User: How does a binder cover a site where exposed aromatic and aliphatic side chains lie among acids and arginines, without leaving buried charges unpaired? The target is a bacterial DUF4031 domain-containing protein.

Target sequence: MAVLIDPPRWPAWGTVFAHLVSDVSLDELHAFASANGVPRAAFDLDHYDVPERLYDALVAAGAEPVRETELIRRLIASGLRVRAVDRR

Starting minibinder: SERELRRALAEAIREAAREKGINLSDRTVRRIVRKAIERIKREGDVDYGFVEARDDDGREILVEFFLVDGEIWAWIKRR

In silico complex, binder last:
Amino acid sequence: MAVLIDPPRWPAWGTVFAHLVSDVSLDELHAFASANGVPRAAFDLDHYDVPERLYDALVAAGAEPVRETELIRRLIASGLRVRAVDRR
Amino acid sequence: SERELRRALAEAIREAAREKGINLSDRTVRRIVRKAIERIKREGDVDYGFVEARDDDGREILVEFFLVDGEIWAWIKRR
């Protein structure tokens, strides 16, 4: 079981954002996000977009810090992110 | 090659746009791809980056791209 977070780098709305994913299930991701104050509106199909101000708290709550490419590699390996052609 | 990279970026961007219902013409996709290529060339060994753009409805978007294990993935965010 792992919830993963990458560095907050992409800019929006006066701050920078990170990605928060689970490499196990969306149910675990939603539970983790809810327990740690990440609004459901931040959910984007298979990950949450989280602002920099929440980063330290999310890591303290158990999110594993990884680089962006490791985050997506683990998301793809979990089967939660697939190519459109492979969804059949 | 750069031609292969452009094609892969364009495919990933179109897939991401379709997932989100974001309106991107072929011209807009080519412009985003050009910006992504310029960033990759400028920064060298880039495995993650982003490009700021507008969709064809005039809305601000951010296109993220991930180069991982010889493949390209993209996410598009409305701003």

Advisor: It has to balance nonpolar packing against the cost of taking water away from polar groups. All structures and outcomes here are computed, not measured. Each variant is compared with the parent, the best design so far.

User: Would the binder bind better or worse after W73Q?

Advisor: Neither; predicted binding is similar, so the parent stays. On binder strand 3, Trp73 lies against target Ile72, Ile76, Arg81, Val82 and Arg83. Glutamine keeps the isoleucine contacts and hydrogen-bonds to Arg81, which may offset losing the ring.

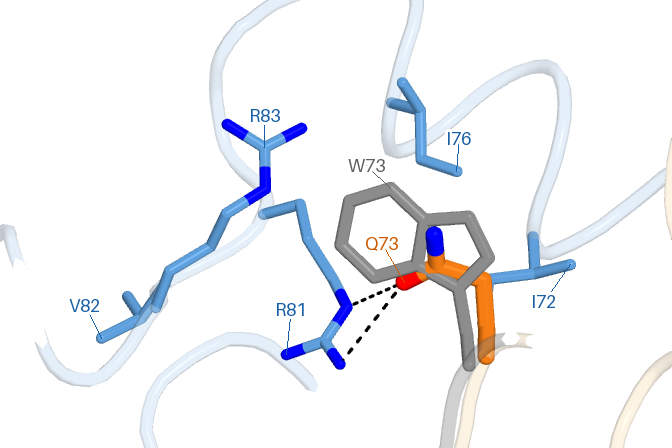
W73Q, with the old side chain gray, the new one orange, and target Ile72, Ile76 and Arg81 to Arg83 blue. Only one of the repeated predictions is pictured each time, with dashes for its possible hydrogen bonds; the text counts only contacts that most of the models share.

User: Compared with the parent, does F50V improve binding?

Advisor: No, predicted binding declines. Phe50, on binder strand 1, rests on target Trp10 and Pro11, whereas valine only grazes Trp10. It is probably too short to cover these rings.

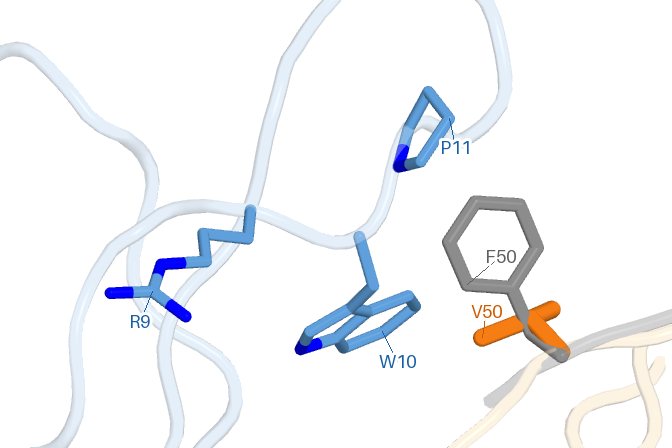
F50V beside target Arg9, Trp10 and Pro11.

User: If I76Y were built, would it beat the parent?

Advisor: Probably not; they are predicted to be even. Position 76 on binder strand 3 hardly reaches target Asp44 with either side chain, so the added ring has little to engage.

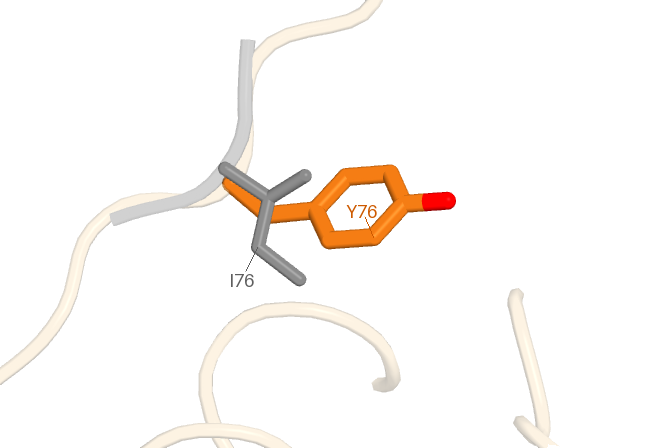
I76Y, with no target residue close enough to be drawn.

User: Is Y48L harmful or helpful?

Advisor: Very harmful, by prediction. Tyr48, on binder strand 1, sits against target His19 and Glu68, while leucine finds no stable partner. The neighbouring binder Asp47 also loses its salt bridge to target Arg67, suggesting that the ring helps seat this whole edge.

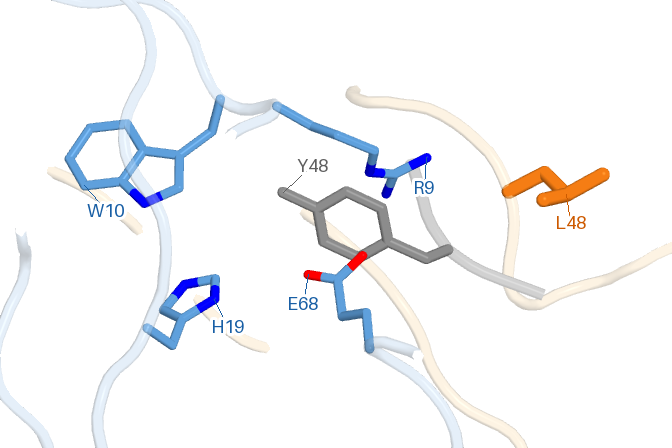
Y48L near target Trp10, His19 and Glu68.

User: Is binding diminished in the K77I variant?

Advisor: Yes, modelled binding is diminished. On binder strand 3, Lys77 forms salt bridges with target Asp44 and Asp49, hydrogen-bonds to His47 and leans on Trp10. Isoleucine keeps only the Trp10 contact and has no charge to offer this acidic patch.

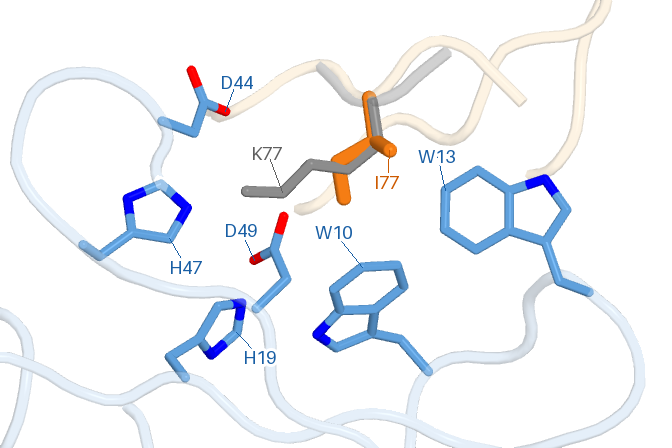
K77I among target Trp10, Asp44, His47 and Asp49.

User: Would binding be better or worse after W75A?

Advisor: Worse, the predictions indicate. Trp75 extends from binder strand 3 to target His19, His47, Ile72, Leu75 and Arg81. Alanine merely brushes Arg81, probably leaving a hollow where the indole fits.

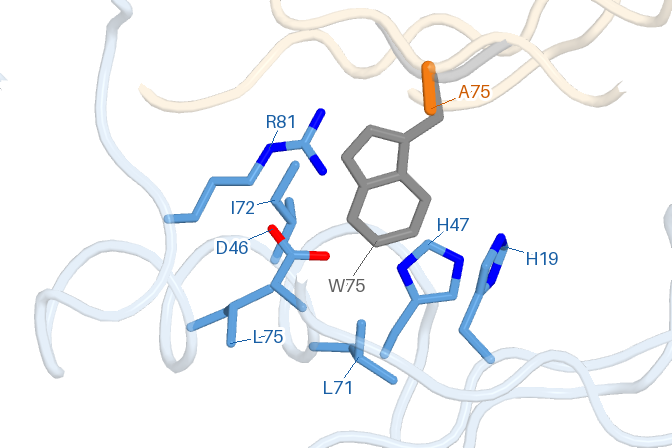
W75A with target His19, His47, Ile72, Leu75 and Arg81.

User: Does K77R improve on the parent?

Advisor: No, predicted binding declines sharply. Like the binder's lysine, arginine contacts target Trp10, His47 and Asp49, but it misses the salt bridge to Asp44. Binder Arg79 also loses its backbone hydrogen bond to target Trp13. Positive charge alone seems insufficient, and the broad guanidinium may fit poorly.

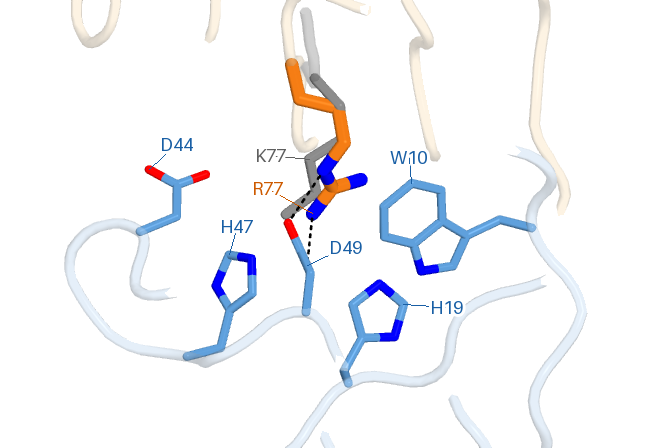
K77R beside target Trp10, Asp44, His47 and Asp49.

User: Assuming F66E were built, would it beat the parent?

Advisor: Probably not; it is expected to fall short. Phe66, on binder strand 2, covers target Glu68 and Ile72. Glutamate retains only the Ile72 contact and brings negative charge near Glu68, which is likely unfavorable.

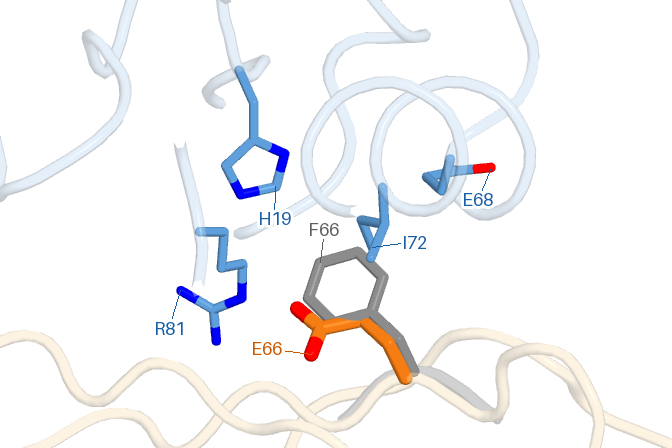
F66E near target His19, Glu68, Ile72 and Arg81.

User: Does K77Y hurt or help?

Advisor: It is predicted to hurt greatly. The binder's tyrosine touches target Trp10 and hydrogen-bonds to His47 and Asp49, but cannot replace lysine's salt bridges. Isoleucine, arginine and tyrosine all lose target Asp44; the bulkier two may fare worse because they also disturb nearby contacts.

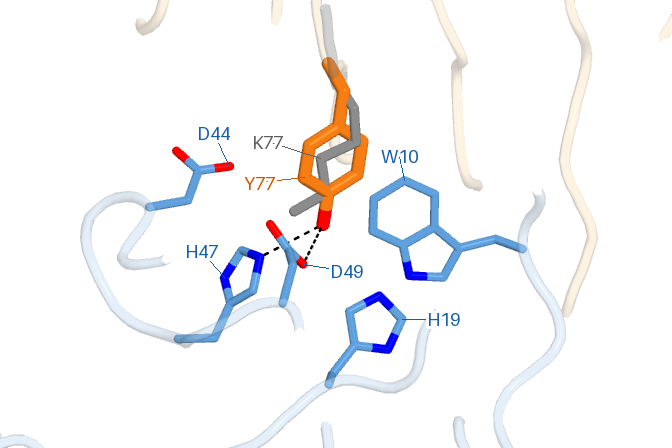
K77Y among target Trp10, Asp44, His47 and Asp49.

User: Is binding diminished with E71D?

Advisor: No, it is computed to be about the same. Either acid at this position on binder strand 3 pairs with target Arg83, whose flexibility may accommodate the shorter reach. The parent keeps Glu71.

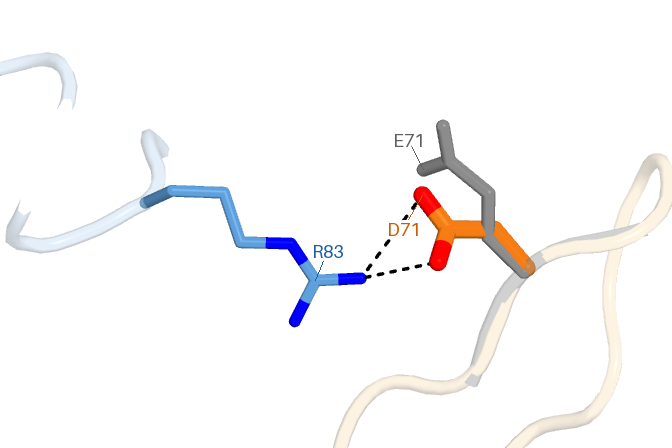
E71D beside target Arg83.

User: Would the parent bind better or worse after A74V?

Advisor: Worse, according to the prediction. On binder strand 3, alanine and valine both scarcely touch target Arg81, so direct contacts do not explain it. Binder Glu15 loses its hold on target Ala84, perhaps because the added bulk shifts the binder's own packing.

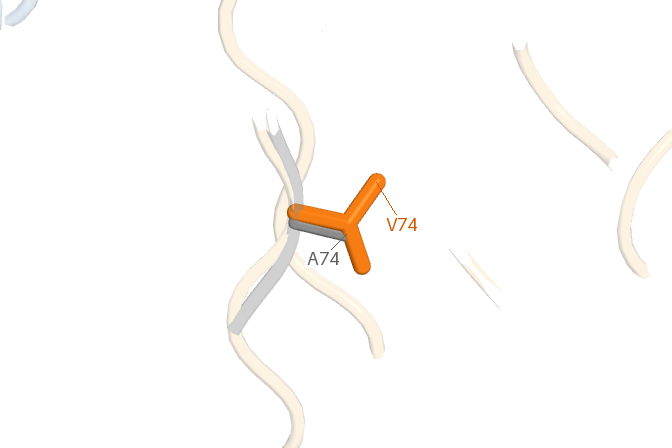
A74V, with no target residue near enough to show.

User: Against the parent, does W73E have improved binding?

Advisor: No, predicted binding is on a par. Glutamate keeps tryptophan's contacts with target Ile72 and Ile76 and forms salt bridges to Arg81 and Arg83. However, binder Glu15 and Glu71 lose their bridges to that same Arg83, so gains and losses may cancel.

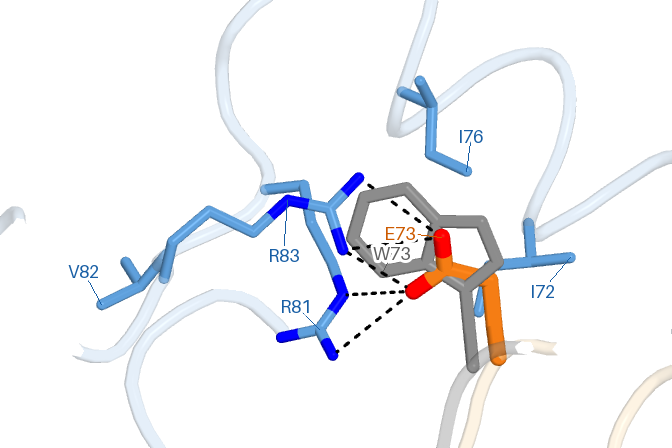
W73E with target Ile72, Ile76, Arg81 and Arg83.

User: Would an E64D variant outdo the parent?

Advisor: Probably not; it is predicted to bind less well. Glu64, on binder strand 2, lies along target Trp10 and hydrogen-bonds to His19. Aspartate preserves the bond but loses the packing, suggesting that the extra methylene matters.

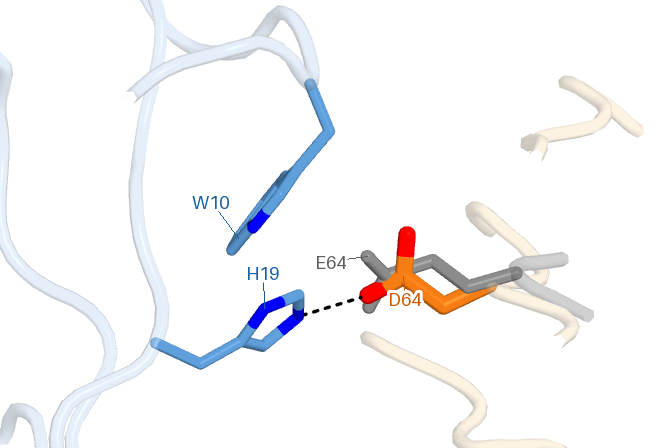
E64D beside target Trp10 and His19.

User: Is W75S harmful or helpful?

Advisor: Harmful, as modelled. Serine makes no lasting contact in the target pocket around His19, His47 and Leu75 that binder Trp75 fills. As with alanine, binder Glu19 also loses its salt bridge to target Arg81. A small side chain seems inadequate here, polar or not.

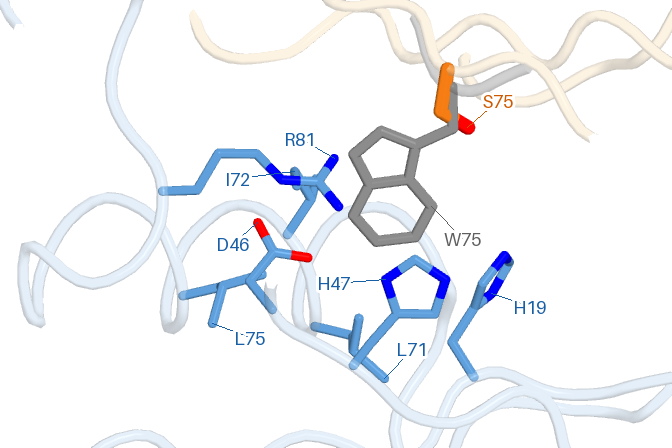
W75S with target His19, His47, Ile72, Leu75 and Arg81.

User: Is binding diminished in the R79M variant?

Advisor: No, predicted binding is enhanced, and this variant becomes the parent. At the binder's C-terminus, Arg79 offers only a backbone hydrogen bond to target Trp13. Methionine keeps it and adds packing against target Ala12, a small nonpolar surface that plausibly suits an uncharged chain better.

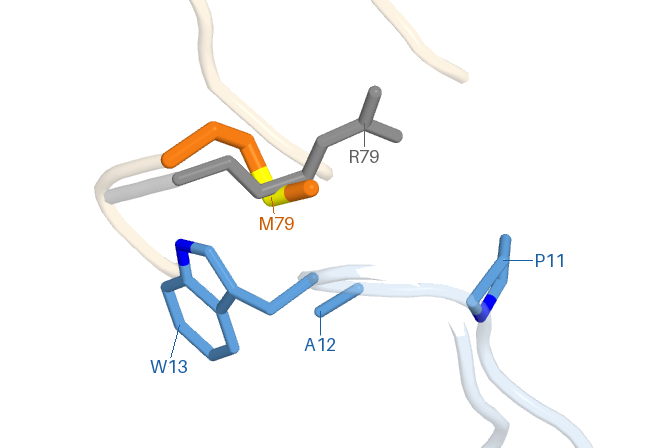
R79M near target Pro11, Ala12 and Trp13.

User: Would this parent bind better or worse after E15D?

Advisor: Better, by prediction, so E15D is carried forward with R79M. On binder helix 1, Glu15 forms a salt bridge with target Arg83 and a hydrogen bond to the Ala84 backbone. Aspartate gives up the bridge but nestles against target Arg83 and Ala84 and bonds to the backbone of Ala84 and Val85. Binder Arg18 also gains contact with target Ala84. The shorter acid may cap the start of this target helix, where backbone amides need partners.

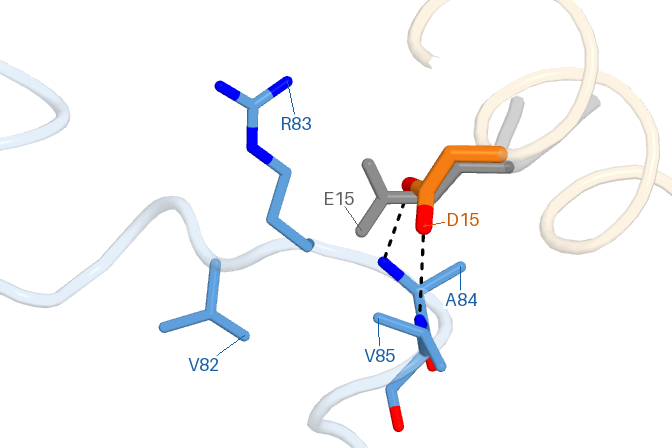
E15D beside target Val82, Arg83, Ala84 and Val85.

User: Does D69E improve binding over the new parent?

Advisor: No, computed binding is comparable, and Asp69 stays in the binder. Either acid in this binder loop forms a salt bridge with target Arg73, so extra length seems to add nothing.

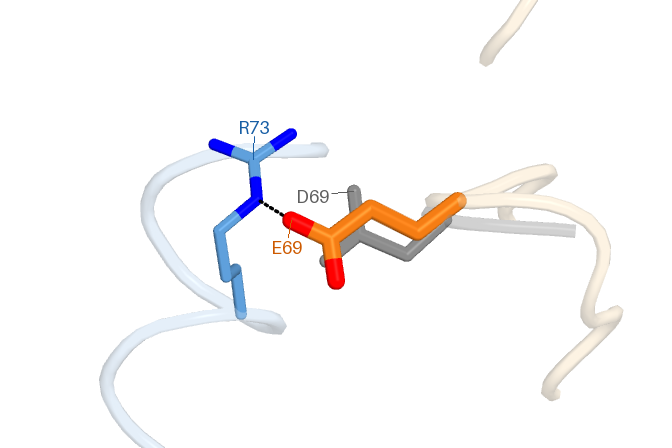
D69E beside target Arg73.

User: If A12E were built, would it beat the parent?

Advisor: Probably not; it is predicted to fall far short. Ala12, on binder helix 1, only skims target Arg83. Glutamate gains packing and a salt bridge there, but binder Asp15 loses its contact with that arginine and its hydrogen bonds to target Ala84 and Val85. The new pairing appears to displace a more valuable arrangement.

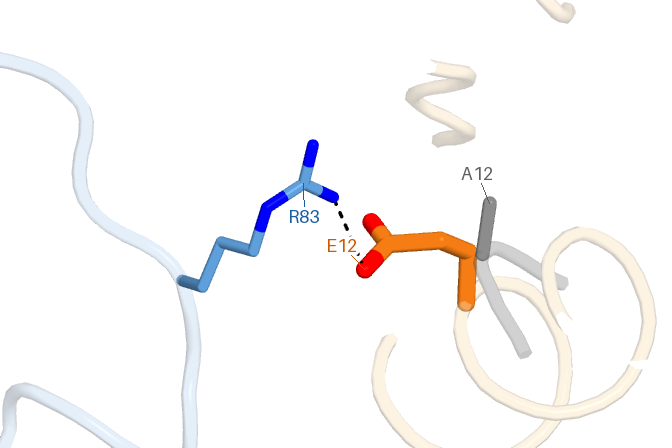
A12E beside target Arg83.

User: Which design is best overall?

Advisor: The one carrying R79M and E15D. It is predicted to bind far better than the start, with a confidently modelled interface.

Final sequence: SERELRRALAEAIRDAAREKGINLSDRTVRRIVRKAIERIKREGDVDYGFVEARDDDGREILVEFFLVDGEIWAWIKRM

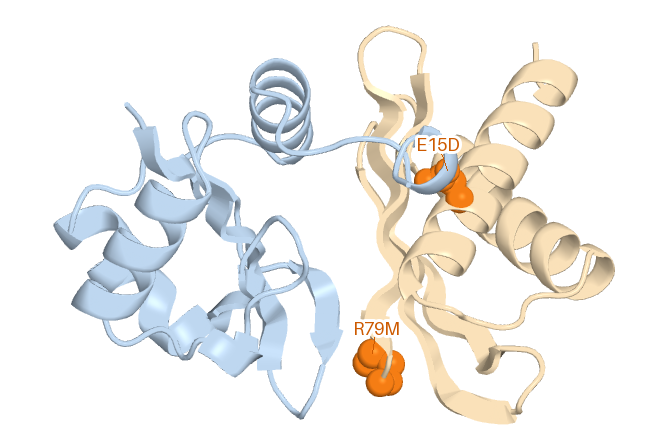
The final complex, with the target pale blue, the binder pale orange, and binder Asp15 and Met79 as orange spheres.

User: What does this target want from a binder?

Advisor: The predictions favor a sheet bearing large aromatic side chains: binder Tyr48 against target His19 and Glu68, Phe50 over target Trp10 and Pro11, Phe66 on target Glu68 and Ile72, and Trp75 in the histidine-lined pocket. They also favor lysine at binder position 77 for target Asp44 and Asp49, and glutamate at 64 to reach target Trp10 and His19. At the edges, they prefer a short acid at binder position 15 for the backbone of target Ala84 and Val85, and methionine at 79 against target Ala12.

Binder positions 69, 71, 73 and 76 tolerate the substitutions tried, without predicted gain. The predictions argue against replacing the rings at 48, 50, 66 and 75 with smaller groups, exchanging Lys77 even for arginine, placing valine at 74, or adding a salt bridge from position 12 at the expense of hydrogen bonds to the target's backbone.